User: The target is a DUF721 domain-containing protein from a candidate division Zixibacteria bacterium.

Target sequence: MAREPEKIGGLIAGYLDKLGFSSRLGKQEAVLHWSEIVGPRIAQETQAVRIDGDTLVVKVTQAAWRQQLSFLKGELLAKLDSKLEKGCIKDIRFI

Starting minibinder: SNMEEVENLIEEILNSPDSETKKEILRNLVIVRLVLASGKAGTKDGKTLLKLVKKALKYAAKEKGVTKQERRFIKKAIKIIEKIIAEN

Predicted starting complex, target first:
């Protein structure tokens, strides 16, 4: 018999499916796992803050890093695809 | 607003030290944000989901190794959820 916390997790998953939230919750994994996905060097200078449609919004601590990270966008999207469902995040916006 | 409170708490927690409890709290708050963003907080299914999320957070607070800061975050999250349920 499943423990009480595991039963609650199953019920939550069921309601997420019923309400049509499962895909949008999957995108939120990018926010939760950003530092693991991009590594400590990039994580020091950035903070993933939210999802806008299919776009991950990332706050950048210094303006100089914004230009460098924009050049790396393709590589960062590839890292997101490898760690999450492919095509889950289609763009990154640096703010 | 309730959305602003949820978003502010998420940002505060994102700035805290990494832990498995942090990820658990954030995942639950992201669900609350989705319910609010969808306009479903007043629906029966939306309220039921919010009540389940509140219960999951209460269990998370009782886990071994949860820090004082993490307990404070959980209390804030539960308070916001209770407010949302009460207002809808």
């Amino acid at each position: 018999m499943a423990r009480e916390p595991e039963k609650i997790g199953g019920l939550i998953a069921g309601y997420l499916d019923k309400l049509g939230f499962s895909s949008r919750l999957g995108k939120q994994e990018a926010v939760l796992h950003w530092s693991e996905i991009v590594g400590p060097r990039i994580a020091q200078e950035t903070q993933a803050v939210r999802i806008d449609g299919d776009t991950l919004v990332v706050k950048v601590t210094q303006a100089a890093w914004r230009q460098q990270l924009s050049f790396l966008k393709g590589e960062l999207l590839a890292k997101l695809d490898s760690k999450l469902e492919k095509g889950c995040i289609k763009d990154i916006r640096f703010i | 607003s309730n959305m602003e409170e949820v978003e502010n708490l998420i940002e505060e927690i994102l700035n805290s030290p990494d832990s498995e409890t942090k990820k658990e709290i954030l995942r639950n708050l992201v669900i609350v944000r989705l319910v609010l963003a969808s306009g479903k907080a007043g629906t029966k299914d939306g309220k039921t989901l919010l009540k389940l999320v509140k219960k999951a957070l209460k269990y998370a607070a009782k886990e071994k190794g949860v820090t004082k800061q993490e307990r404070r975050f959980i209390k804030k999250a539960i308070k916001i959820i209770e407010k949302i349920i009460a207002e809808n």

Reply: The structures are computed rather than measured, so every effect on binding is a prediction.

User: Does R27→H + D45→E + G46→Q + L49→F in the binder tend to improve or spoil binding?

Reply: It is predicted to spoil it badly, leaving no reliable pose. Originally, binder R27 and D45 form salt bridges with target E29 and K18, and binder L49 sits against target I12, Y15, L19 and F21. Phenylalanine may crowd that hydrophobic patch, but no substitution is isolated.

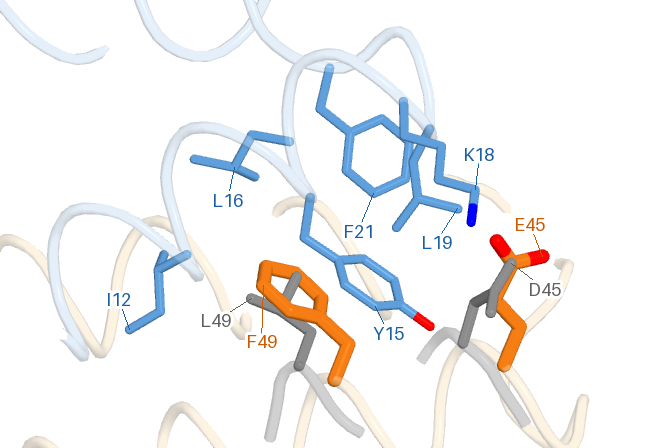
L49→F and D45→E near target Y15, K18 and F21, with old side chains gray, new ones orange and target residues blue. Each close-up shows one of several predicted models, with close polar atoms joined by dashes; the discussion ignores those that don't recur across predictions.

User: Does V30→W give better affinity than the starting design?

Reply: Yes, far better predicted affinity. Valine touches only target Q28, while tryptophan also covers V31 and L32, probably burying more hydrophobic surface. Binder L14 shifts from target V31 to V49 and gains a backbone hydrogen bond to Q47. This becomes the baseline.

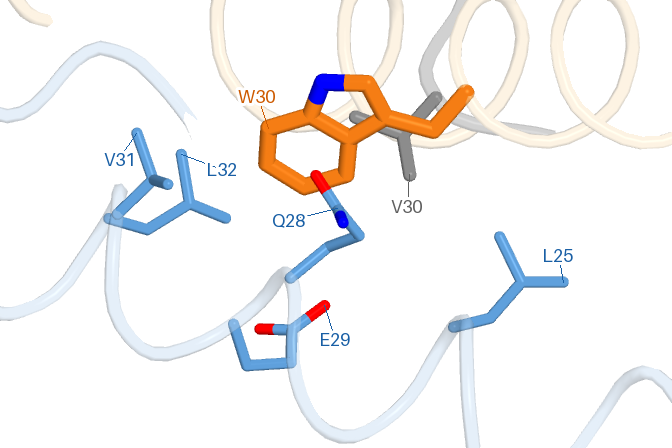
V30→W beside target Q28, V31 and L32.

User: Predict the consequence of R27→M for target engagement.

Reply: Probably weaker engagement. Methionine lies against target L25, E29 and L32 but gives up arginine's salt bridge to E29. The charge pair seems worth more than the added packing.

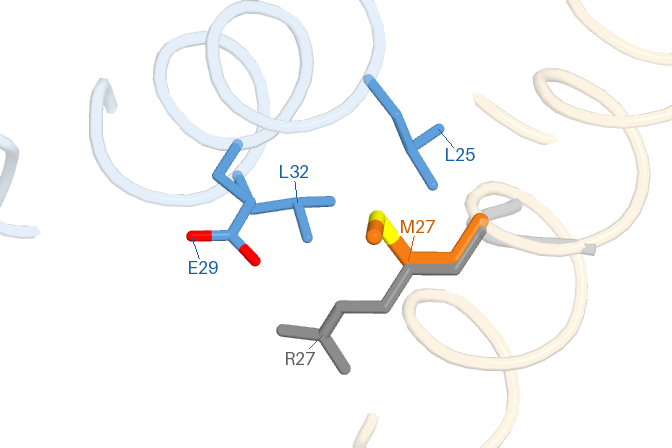
R27→M beside target L25, E29 and L32.

User: Does D45→M help or hurt binding?

Reply: Neither, by prediction, so D45 stays. Methionine loses the salt bridge to target K18 but still rests against Y15, K18 and L19. Either that bridge contributes little or hydrophobic contact makes up for it.

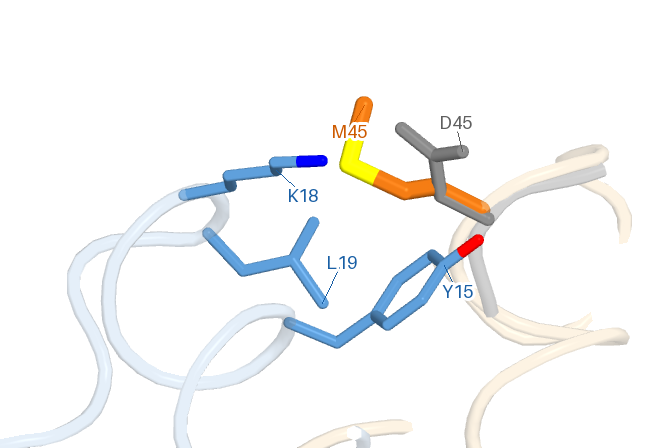
D45→M beside target Y15, K18 and L19.

User: Does N28→H + L34→E + S38→T + K75→N beat the baseline's affinity?

Reply: Yes, predicted affinity is better, and all four enter the baseline. Binder position 34 gives up target L25 but keeps F21 and R24, now forming a salt bridge with R24. Binder K55 also gains one with target E4. These pairs plausibly help, since contacts at the other substituted positions are unchanged, but no substitution is tested alone.

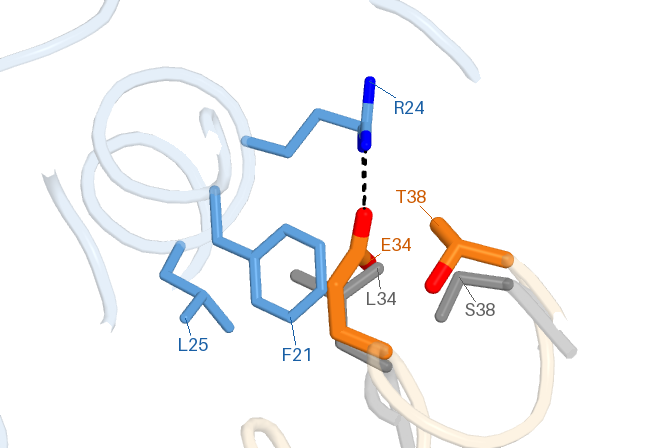
L34→E and S38→T near target F21, R24 and L25.

User: What would V53→I do to engagement?

Reply: Probably nothing, and V53 stays. Both side chains only graze target I12, so the extra carbon seems to find little to bury.

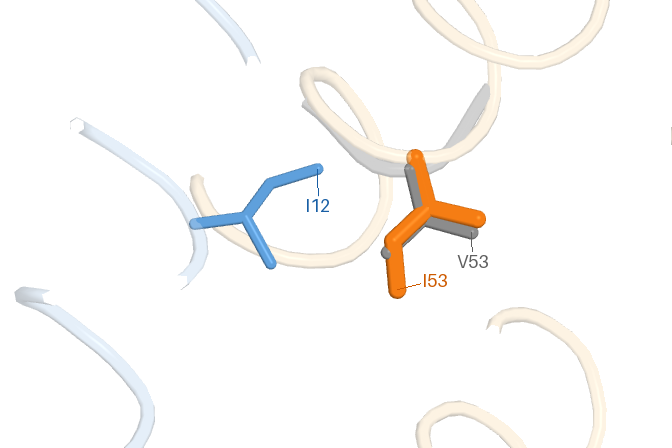
V53→I beside target I12.

User: Does L26→I + D45→E + L49→K + Y59→E improve or spoil binding?

Reply: It is predicted to spoil it severely, with no dependable pose. Lysine puts a charge where binder L49 meets target I12, Y15, L16 and F21, and glutamate replaces a ring lying against target E4, P5 and I8. Either could be costly.

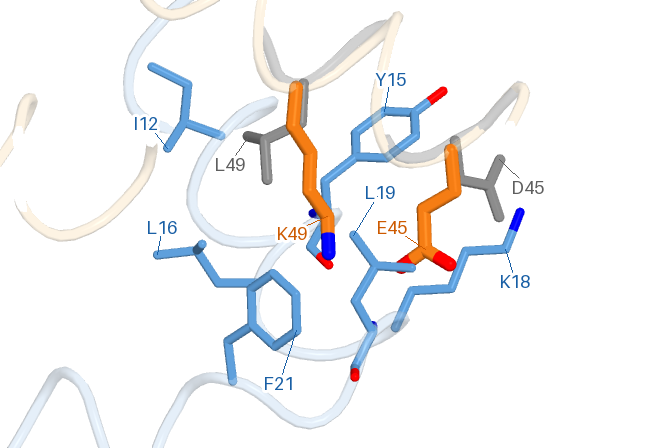
L49→K and D45→E, with the variant overlaid on the earlier design's pose, near target Y15, K18 and F21.

User: Is affinity higher with L14→K + N15→F + K23→E + L26→F?

Reply: No, predicted affinity is far poorer. Binder positions 14 and 15 both lose hydrogen bonds to target Q47, although the new lysine bonds to the backbone of target V49. Binder W30 also loses target V31 and L32. These losses may together explain the drop.

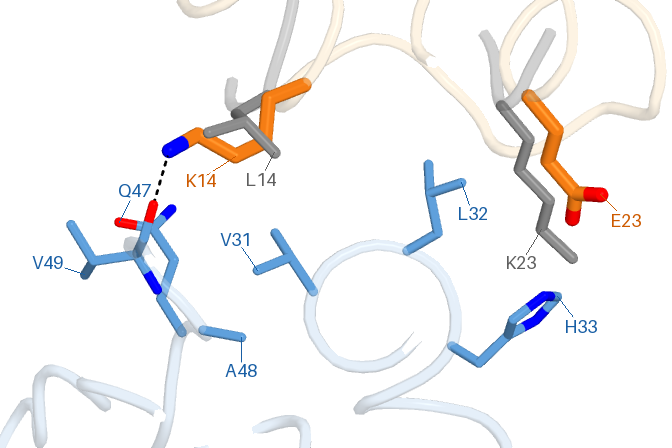
L14→K and K23→E near target L32, Q47 and V49.

User: Predict the effect of R27→K + H28→M + W30→E + L52→M on engagement.

Reply: Probably much weaker engagement. Lysine preserves the salt bridge to target E29, but glutamate at binder position 30 loses target V31 and L32, and methionine at 52 loses target I8. Trading the large ring for a charge is a likely contributor.

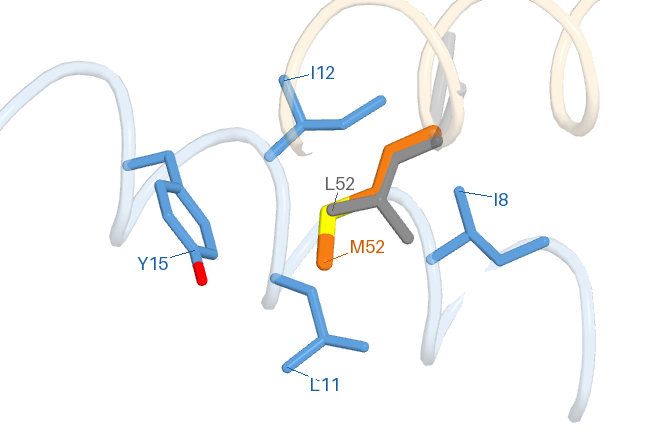
L52→M beside target I8, L11, I12 and Y15.

User: Does L14→F + E34→Y + T48→K + A56→T help or hurt binding?

Reply: It is predicted to hurt. Tyrosine gains target L25 and a hydrogen bond to Q28, but forfeits the R24 salt bridge, while binder R33 loses its own bond to Q28. Phenylalanine trades target Q47 and V49 for V31. The new contacts apparently fail to repay the old.

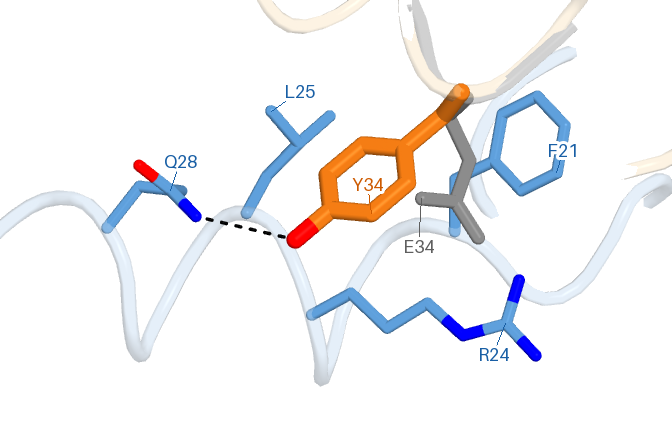
E34→Y beside target F21, R24, L25 and Q28.

User: Does K55→F give better affinity than the baseline?

Reply: No, about equal predicted affinity, so K55 stays. Phenylalanine loses the salt bridge to target E4 and only brushes I8, suggesting that lysine's contacts here add little.

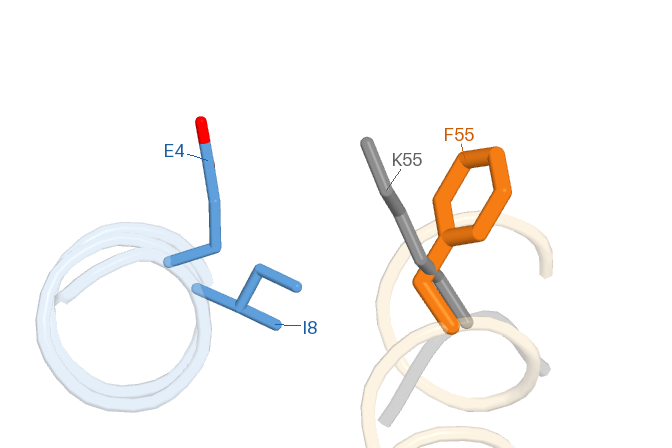
K55→F beside target E4 and I8.

User: What would K23→I + H28→Y + L52→F + A56→Y do to engagement?

Reply: Probably weaken it greatly. The tyrosines add contacts with target P5, I8 and I12, but binder position 52 loses I8, and binder R27 stops packing against target E29 and L32. Three larger rings may crowd the interface, though the contacts do not establish that.

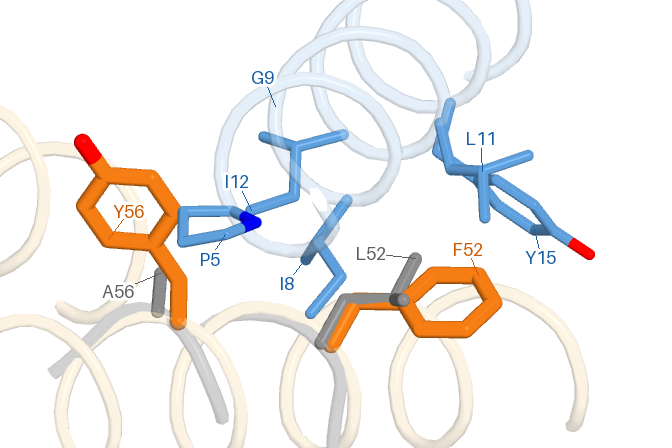
L52→F and A56→Y near target P5, I8, I12 and Y15.

User: Does W30→S improve or spoil binding?

Reply: It is predicted to spoil it. Tryptophan covers target Q28, V31 and L32, whereas serine just skims L25 and Q28. This again suggests that the site rewards a large hydrophobic surface.

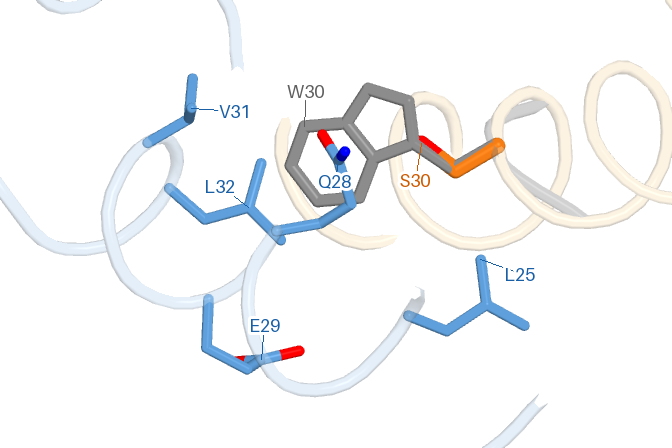
W30→S beside target L25, Q28, V31 and L32.

User: Does D18→Y + K23→M + R27→Y + W30→M raise affinity?

Reply: No, predicted affinity is far poorer. Methionine at binder position 30 reaches the same target residues as tryptophan, though perhaps less fully. Tyrosine at 27 keeps target L32 but loses the E29 salt bridge, as R27→M does. The blame cannot be divided.

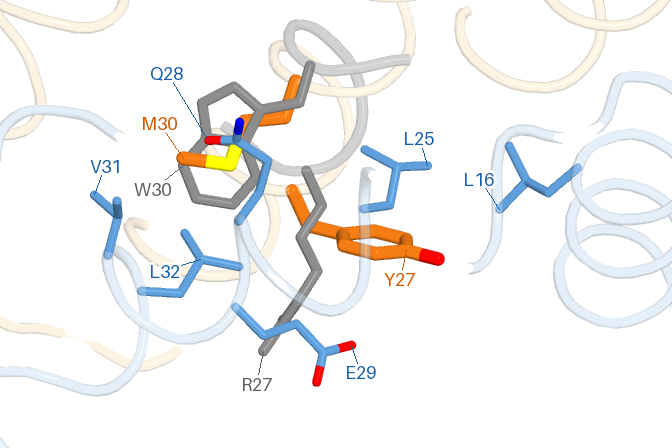
W30→M and R27→Y near target Q28, E29, V31 and L32.

User: Predict how L14→K + H28→F + D45→E + V53→D affects engagement.

Reply: Probably weaker engagement. Binder position 14 loses its bond to target Q47, binder W30 loses target V31, and aspartate brings a charge near hydrophobic target I12. Glutamate at 45 loses target K18, although D45→M suggests that salt bridge is dispensable.

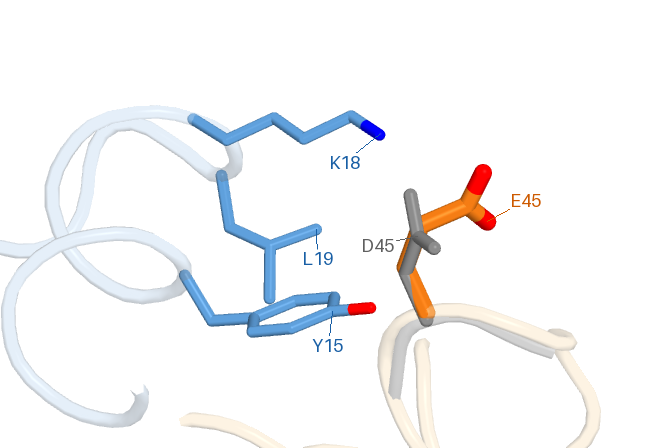
D45→E beside target Y15, K18 and L19.

User: Does V35→I help or hurt binding?

Reply: Neither, by prediction, and V35 stays. Both residues make only glancing contact with target F21, so this small enlargement seems to matter little.

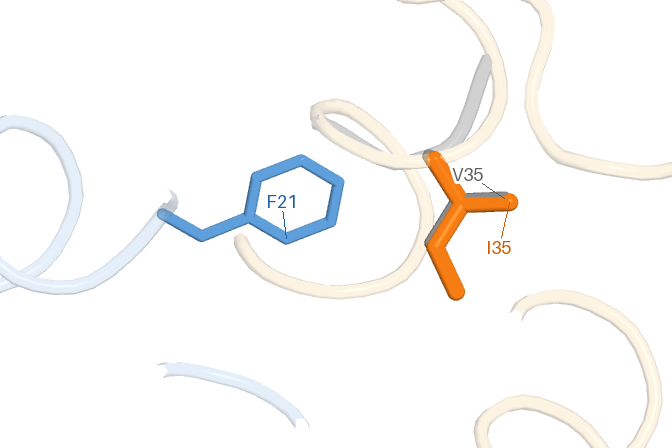
V35→I beside target F21.

User: Does K40→L give better affinity than the baseline?

Reply: No, about equal predicted affinity, so K40 stays. Leucine in this binder loop settles against target F21, which lysine hardly reaches. The contacts do not explain why that brings no gain.

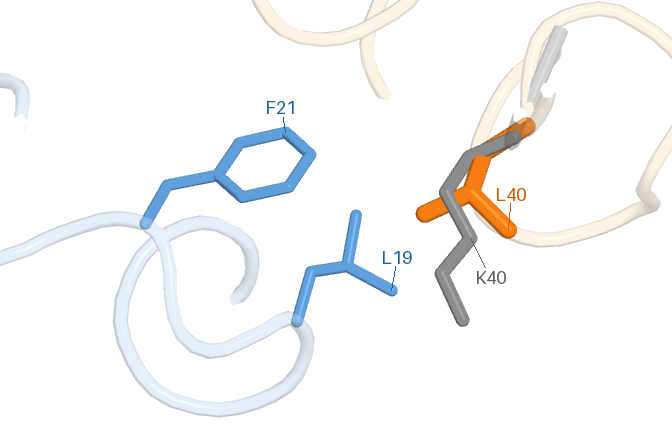
K40→L beside target L19 and F21.

User: Which design is best overall?

Reply: The one carrying N28→H + V30→W + L34→E + S38→T + K75→N, predicted to bind far better than the start.

Final sequence: SNMEEVENLIEEILNSPDSETKKEILRHLWIVREVLATGKAGTKDGKTLLKLVKKALKYAAKEKGVTKQERRFINKAIKIIEKIIAEN

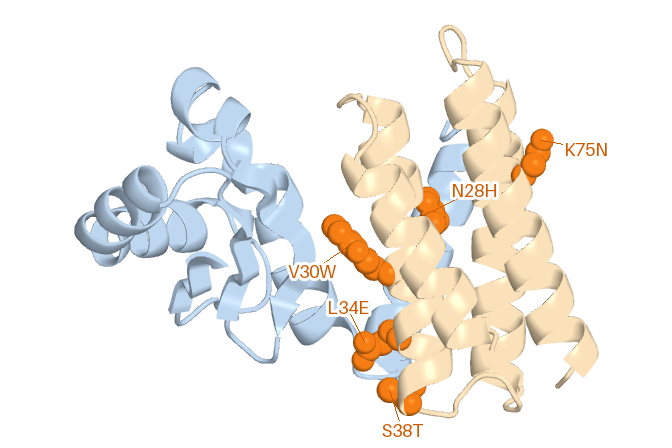
The final complex, with the target pale blue, the binder pale orange and side chains that differ from the start as orange spheres.

User: What does this target want from a binder?

Reply: The predictions most clearly favor two features on the binder's second helix: a large aromatic at 30, covering target Q28, V31 and L32, and a positive residue at 27, paired with target E29. Glutamate at 34, facing target R24, also looks useful, with evidence only from combined substitutions.

On the third helix, the favored design keeps L49, L52 and Y59 along the target's largely hydrophobic stretch from P5 to F21. On the first, L14 and N15 hydrogen-bond to target Q47. These positions also change only in combinations, so their individual importance is inferred.

The binder's salt bridges at 45 and 55 appear replaceable, and modest hydrophobic changes at 35, 40 and 53 bring no predicted gain. The predictions argue against shrinking position 30 or neutralizing 27 and, less certainly, against putting charges or several larger rings against the target's hydrophobic face.